Designing a Minibinder Against a Bacillales SprT-like Protein

A protein surface rich in arginine poses an awkward chemical problem. Its charged side chains are long, mobile and well hydrated, so a binder must compensate for the water it displaces while also fitting the nonpolar groups and exposed backbone between them. The SprT-like protein from Bacillales presents such a surface, and the starting point here is a minibinder of 92 residues. All structures and binding effects described below are computational predictions, and none comes from an experiment.

The target sequence, which may represent one domain of the protein, is: MENAELQALMESVSVEYFGKSFSHQARFNARLRTTGGRYLLRSHDIEMNPKYLSTFGKAEFIQIMKHELCHYHLHLENRGYKHRDADFRNLLREVGAPRFCKPIEMEKNLHGYACKKCGTSFMRQRKMNVSRYRCGRCGGKLVYSGQKKGMQASFNEK

The starting binder sequence is: MSDAELLKRALNLALENPGTPIIGEINGEMLDFEYDADTGIIEIYKDPEDYPLFTIDLENKEYESEPGLKTKTRKQLIKEYKELVKRYAEEQ

Folding the sequences together gives this model.
């Protein structure tokens, strides 16, 4: 499926389930790792994870499109568009969008961190601003301990 | 220490450090925990550039869960949510 087909599908889903047009852009973003899609607040565009479609099929992929369209339509209408808002939960139920989507757990390059106080190691797909974080075991400050390759490959290699 | 105990500790650390993301590995998943004291909301992320996968609203006594968490982790978060809401209400 190409971006043009994704755009057409998003527009079709929006009309069919919401009775409203989708007027912004839908595109694939291969950089998405664990999520099936996201709604971008500033551009009003929707990004979809191409691995979600290939992994779980079209029916599951459409459920994620409905989920993102709930954010889109509510946000543009100045209604409660966040996951905790009643408007969002009510719209999810109305259009039959699930609150759950299956995760994708695939990452080839990881960044390592260690707690200065207790020594616990953490691995993360994206490099984080380590100065903002504290250790979930002891509350200590973290240091960056380098990049490691093949963590996902090692996870899948049995 | 069990993953249930680690989850409880990470949530408490987030509450003690409003606005500071706490990183913890729970049931094999790397999670961020962040508490906003102004709203009374705890957000749990797998990727900080995505929407939170679980939200605890202490003020309104609500939780929300998104896809992307292991079932075991989601159930543990619901259990912790119930305890936190009771404690928050008693401290008000």
């Amino acid at each position: 499926m190409e971006n043009a087909e994704l755009q057409a599908l998003m527009e079709s889903v929006s009309v069919e389930y919401f009775g409203k047009s989708f007027s912004h852009q839908a595109r694939f973003n291969a950089r998405l790792r664990t999520t099936g899609g996201r709604y971008l607040l500033r551009s009003h565009d929707i990004e979809m994870n191409p691995k979600y479609l290939s992994t779980f099929g079209k029916a599951e992929f459409i459920q994620i499109m409905k989920h993102e369209l709930c954010h889109y339509h509510l946000h543009l209408e100045n209604r409660g568009y966040k996951h905790r808002d009643a408007d969002f939960r009510n719209l999810l139920r109305e259009v039959g969008a699930p609150r759950f989507c299956k995760p994708i757990e695939m990452e080839k390059n990881l960044h390592g961190y260690a707690c200065k106080k207790c020594g616990t190691s953490f691995m993360r797909q994206r490099k984080m601003n380590v100065s903002r974080y504290r250790c979930g075991r002891c509350g200590g400050k973290l240091v960056y301990s380098g990049q490691k390759k093949g963590m996902q490959a090692s996870f899948n290699e049995k | 220490m069990s993953d249930a105990e680690l989850l409880k500790r990470a949530l408490n650390l987030a509450l003690e450090n409003p606005g500071t993301p706490i990183i913890g590995e729970i049931n094999g998943e790397m999670l961020d925990f962040e508490y906003d004291a102004d709203t009374g909301i705890i957000e749990i992320y797998k990727d900080p550039e995505d929407y939170p996968l679980f939200t605890i609203d202490l003020e309104n006594k609500e939780y929300e869960s998104e896809p992307g968490l292991k079932t075991k982790t989601r159930k543990q978060l619901i259990k912790e949510y119930k305890e936190l809401v009771k404690r928050y209400a008693e401290e008000q």

In the starting model, the binder's first strand runs alongside the target strand containing Tyr133 and Arg134. Binder Ile23 forms backbone hydrogen bonds with target Arg134 and Gly136, and its side chain rests against target Phe122, Met128 and Tyr133. Nearby, Leu6, Arg9 and Leu13 of the binder's first helix cover the target loop from Gly136 to Gly139. Each candidate carries one or more replacements in the binder and is compared with the reference, meaning the best design so far.

The first candidate combines N17S and D50E, both in loops. Binder Asn17 only grazes target Arg134, and Asp50 has no lasting partner. The pair is predicted to be harmless, and the reference stays. Ser17 makes no persistent contact, while the longer Glu50 hydrogen bonds to target Thr34 and the backbone of Thr35 and lies against Thr35 and Phe155. These new contacts bring no evident net gain, perhaps because exposed polar groups are served about as well by water.

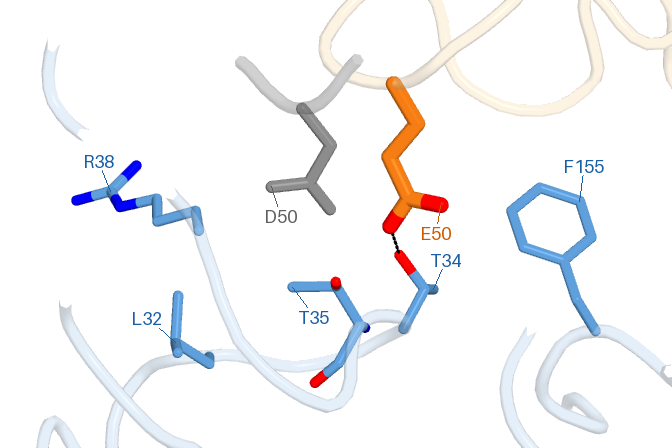
The D50E replacement is shown with the old side chain in gray, the new one in orange, and target Leu32, Thr34, Thr35, Arg38 and Phe155 in blue. In every panel, a dashed line is a polar contact in that particular model; the description keeps to bonds found in a majority of the models.

The next candidate carries E34R and E43D. Glu34, in the binder's second strand, forms a salt bridge with target Arg132, and Glu43, in the third, brushes target Arg84. This combination is predicted to be harmful and is set aside. The complex cannot be modelled reliably, so its contacts are unknown. Placing a positive charge opposite Arg132 is a plausible cause, although the shortening at position 43 may contribute.

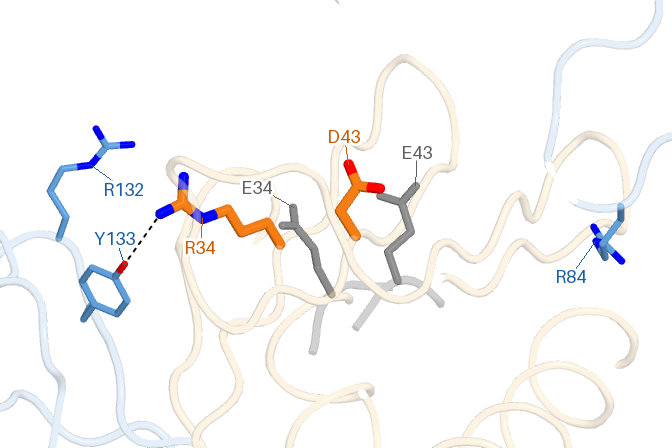
E34R and E43D are shown with target Arg84, Arg132 and Tyr133.

G40A adds a methyl group in the binder's third strand, where Gly40 does not engage the target. The prediction is that the replacement is harmless, and the reference is unchanged. Ala40 also stays clear of the target, and the fold appears to have room for it.

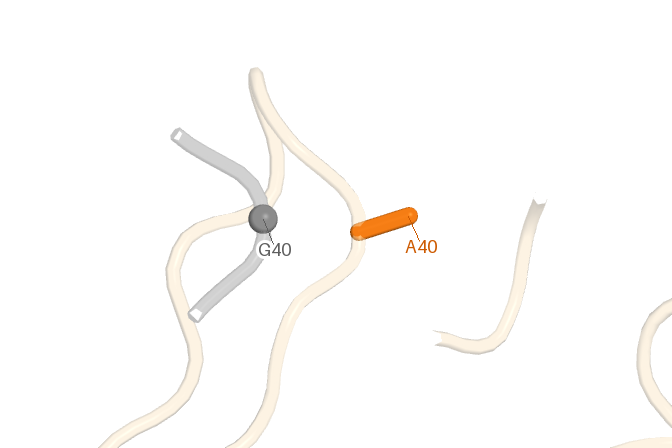
Position 40 is shown for G40A, with no target residue close enough to draw.

Another candidate joins E66R to K70M. Glu66, in the binder's fifth strand, leans against target His83, whereas the loop residue Lys70 has no regular partner. Together they are predicted to be harmless, without displacing the reference. Arg66 makes only a glancing contact with target Arg99, and Met70 finds no partner. Tolerance of a charge reversal suggests that position 66 is peripheral.

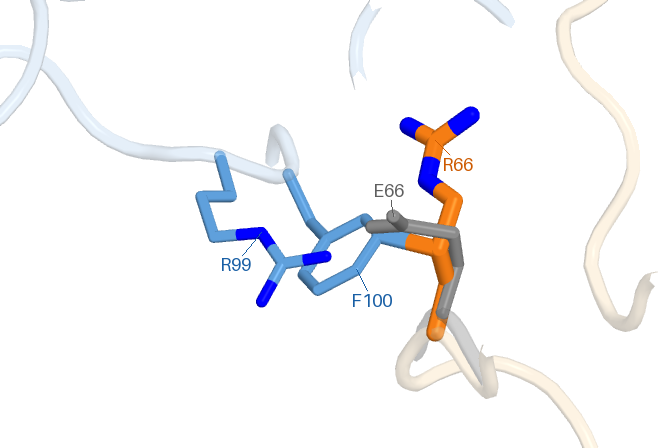
E66R is shown near target Arg99 and Phe100, with the old binder laid onto the new pose.

D32N exchanges a carboxylate for an amide of nearly the same size. Asp32, in the binder's second strand, forms a salt bridge with target Arg124 and both hydrogen bonds to and rests against target Tyr133. The replacement is predicted to be very harmful and is discarded. No dependable binding arrangement emerges. Because asparagine keeps the shape but removes the charge, the likely inference is that Arg124 and Tyr133 need a carboxylate at this spot.

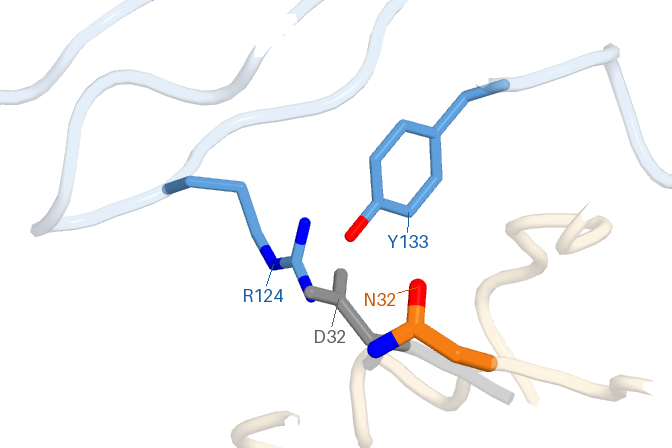
D32N is shown beside target Arg124 and Tyr133.

N17G removes the side chain of the binder loop residue that grazes target Arg134. This candidate is predicted to be harmful, so the reference stands. Its placement on the target is uncertain. Loss of the contact is a poor explanation, since Ser17 lost it too without evident cost. Glycine may instead loosen the loop leading into the binder's first strand.

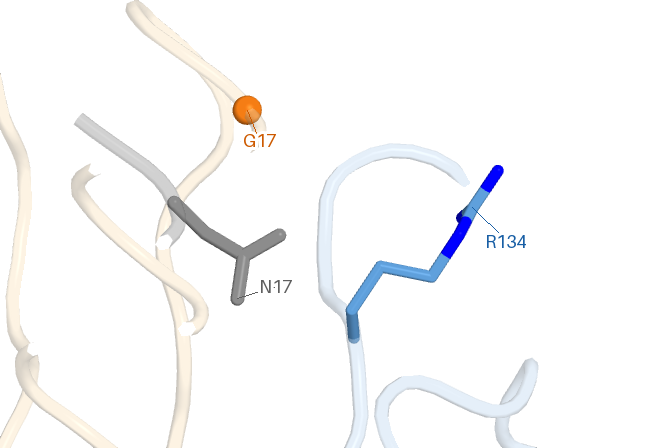
N17G is shown near target Arg134.

The following candidate pairs D32E with E66V, altering both the binder aspartate that meets target Arg124 and Tyr133 and the glutamate beside target His83. The predicted effect is harmful, and neither replacement is kept. Again the model offers no trustworthy contacts. Glutamate retains the charge but extends it by a methylene group, which may spoil its fit to Arg124 and Tyr133. Position 32 is the stronger suspect because position 66 has already accepted arginine, but a cost from valine cannot be excluded.

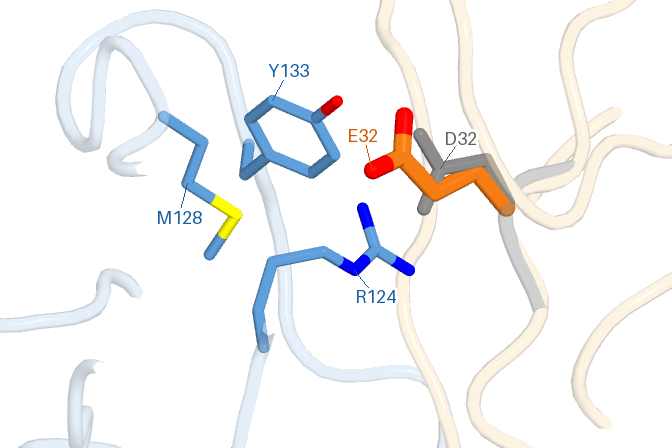
D32E is shown with target Arg124, Met128 and Tyr133, with the variant laid onto the earlier design's pose.

K70E reverses the charge of a binder loop residue that lies away from the interface. It is predicted to be harmless and leaves the reference in place. Glu70 acquires no stable partner, which suggests that extra negative charge does little when it has no target group to meet.

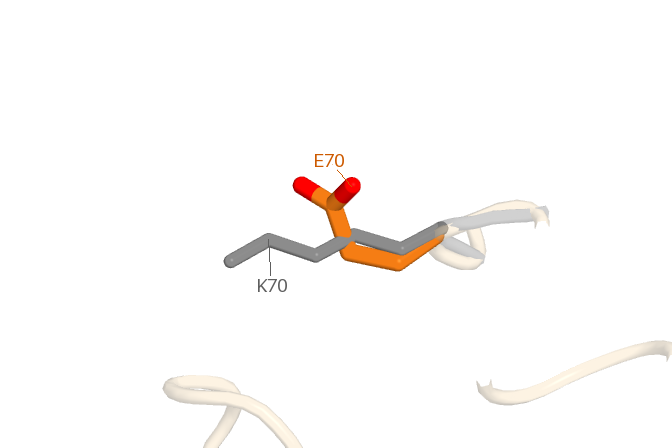
K70E is shown with the old binder laid onto the new pose and no target residue within drawing range.

M30K and E43M come next. Met30, in the binder's second strand, lies against the ring of target Phe122, and Glu43 makes its faint contact with target Arg84. This candidate is predicted to be very harmful and is dropped. The model cannot settle on a credible complex. Lysine would bring a positive charge to a nonpolar patch close to target Arg124, a probable liability. However, both candidates that alter Glu43 have fared poorly, so the blame cannot be assigned to Lys30 alone.

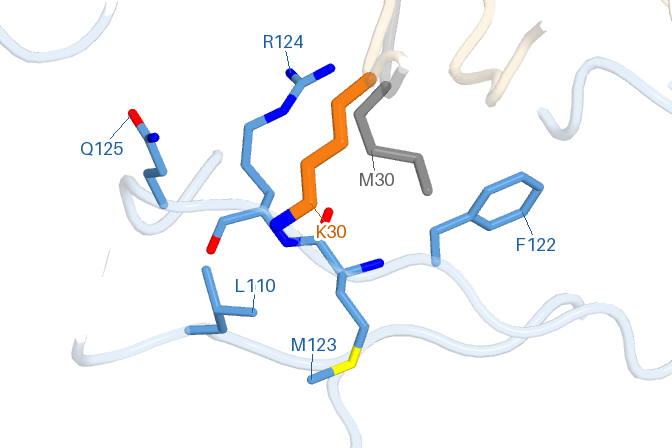
M30K is shown with target Leu110, Phe122, Met123, Arg124 and Gln125, with the variant laid onto the earlier design's pose.

A further candidate combines M30P and E66K, replacing the binder residues that touch target Phe122 and His83, respectively. Overall the pair is predicted to be harmless, and the reference remains. The binder shifts, with Pro30 now against target Arg124 and Lys66 out of contact. Binder Ile23 trades target Met128 and Tyr133 for Leu142, binder Gly24 gains a backbone hydrogen bond to Arg124, and binder Asp32 loses its hydrogen bond to Tyr133. The gains may offset the losses, and methionine is evidently not indispensable at position 30.

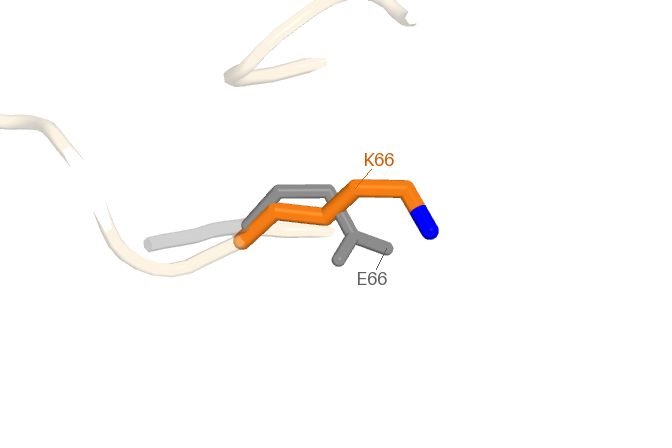
E66K is shown with the old binder laid onto the new pose, with no target residue near enough to include.

P21L falls in the binder's first strand. Pro21 rests against target Arg132 and Tyr133 and shares a backbone hydrogen bond with Arg134. The replacement is predicted to be helpful, and this candidate becomes the reference. Leu21 preserves those contacts and adds a backbone hydrogen bond with Arg132. Proline has no amide hydrogen to donate, so leucine probably extends the pairing between binder and target while still supplying a nonpolar side chain.

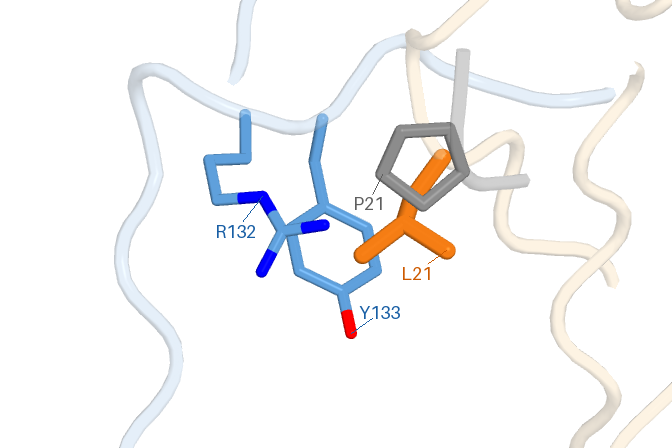
P21L is shown against target Arg132 and Tyr133.

With Leu21 now in place, E49L changes a binder loop residue that forms a salt bridge with target Arg38 and lies along target Arg126. The change is predicted to be harmless, and it is not carried forward. Leu49 keeps the contact with Arg126 but cannot form the salt bridge, implying that this ion pair contributes little on balance.

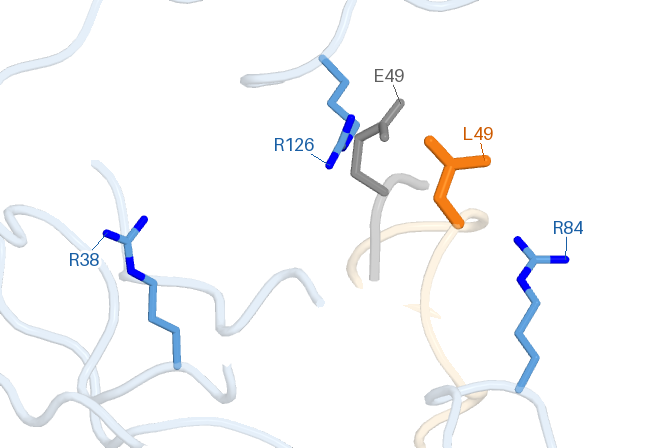
E49L is shown with target Arg38, Arg84 and Arg126.

The next pair is M1Y and E62D. Binder Met1 skims target Arg137. Glu62, in the fifth strand, pairs with target Arg89 in the starting model but has no consistent partner in the present reference. The replacements are predicted to be harmless, and the reference holds. Tyr1 settles against Arg137 while binder Arg9 loses its packing there, and Asp62 remains unengaged. One contact seems simply to substitute for another.

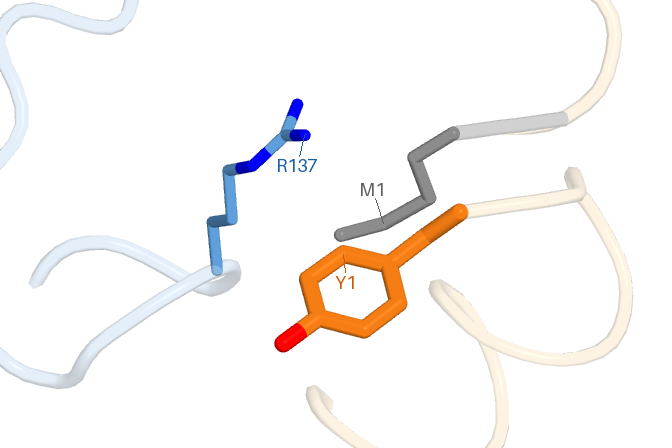
M1Y is shown beside target Arg137.

Another candidate combines L21P with E49D. Binder Leu21 pairs through its backbone with target Arg132 and Arg134 and touches Arg132 and Tyr133, while Glu49 meets target Arg38 and Arg126. The combination is predicted to be harmful and is not retained. Pro21 gives up the hydrogen bond to Arg132, and Asp49 forms a salt bridge with Arg126 instead of Arg38. Since P21L helps on its own, its reversal is the likeliest cause, though the effect of Asp49 is not isolated.

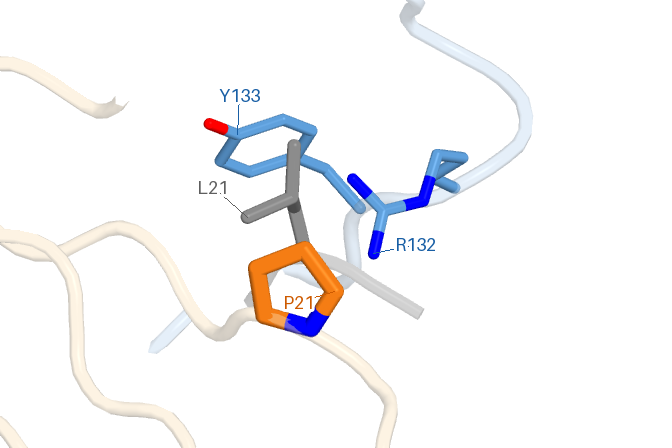
L21P is shown with target Arg132 and Tyr133.

E49A is then joined with R74K. Binder Glu49 again starts from its contacts with target Arg38 and Arg126, and Arg74, in the binder's second helix, has no sustained contact. This candidate is predicted to be very helpful and becomes the reference. Ala49 forms a hydrogen bond through its backbone to Arg126, while Lys74 stays off the target. Binder Asp47 gains a salt bridge and close contact with target Arg124, along with a hydrogen bond to the backbone of Gln125. Meanwhile, binder Tyr51 and Pro67 part from target His83 and Phe100, respectively. A small residue at position 49 may let the loop settle against the target, which would explain why leucine brought no gain. Neither replacement is examined alone, however, so the credit belongs to the pair.

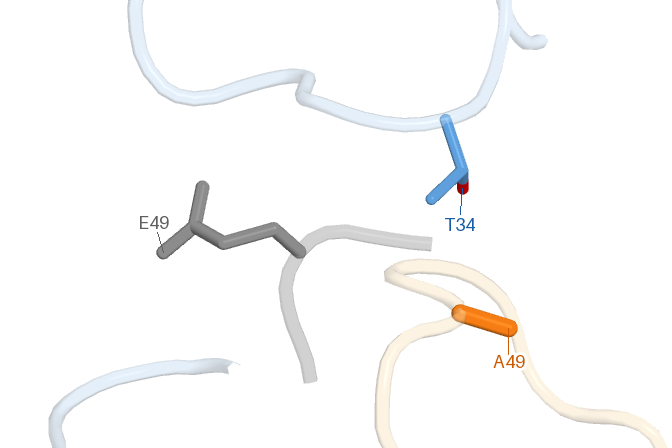
E49A is shown near target Thr34, with the old binder laid onto the new pose.

This candidate is the best overall. It carries P21L, E49A and R74K, is predicted to be a large improvement on the starting design, and has a confidently modelled interface.

Its sequence is: MSDAELLKRALNLALENPGTLIIGEINGEMLDFEYDADTGIIEIYKDPADYPLFTIDLENKEYESEPGLKTKTKKQLIKEYKELVKRYAEEQ

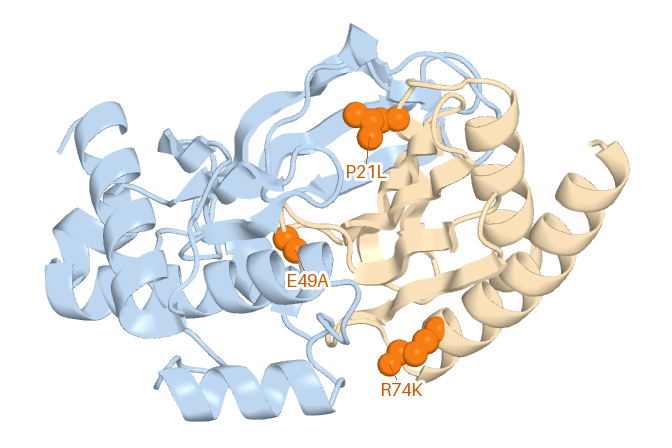
The final complex is shown with the target in pale blue, the binder in pale orange, and side chains that differ from the start as orange spheres.

For this target, the predictions favor a binder strand that pairs with the backbone at Arg132, Arg134 and Gly136. Binder positions 21 and 23 suit nonpolar residues with a free backbone amide, here leucine and isoleucine, which together cover target Phe122, Met128 and Tyr133. Binder Leu6, Arg9 and Leu13 support this core along the adjoining target loop, although their own replacement is untested.

The favored charges are precisely placed: aspartate at binder position 32 for target Arg124 and Tyr133, with Asp47 also meeting Arg124 in the best model. An uncharged residue at position 30 and a small one at position 49 fit the results, whereas positions 40, 66 and 70 appear to offer little leverage. The predictions argue against neutralizing Asp32, placing glycine at position 17 or returning proline to position 21. On the less certain evidence of paired replacements, they also discourage lengthening Asp32, disturbing Glu43 and introducing positive charge at binder positions 30 or 34.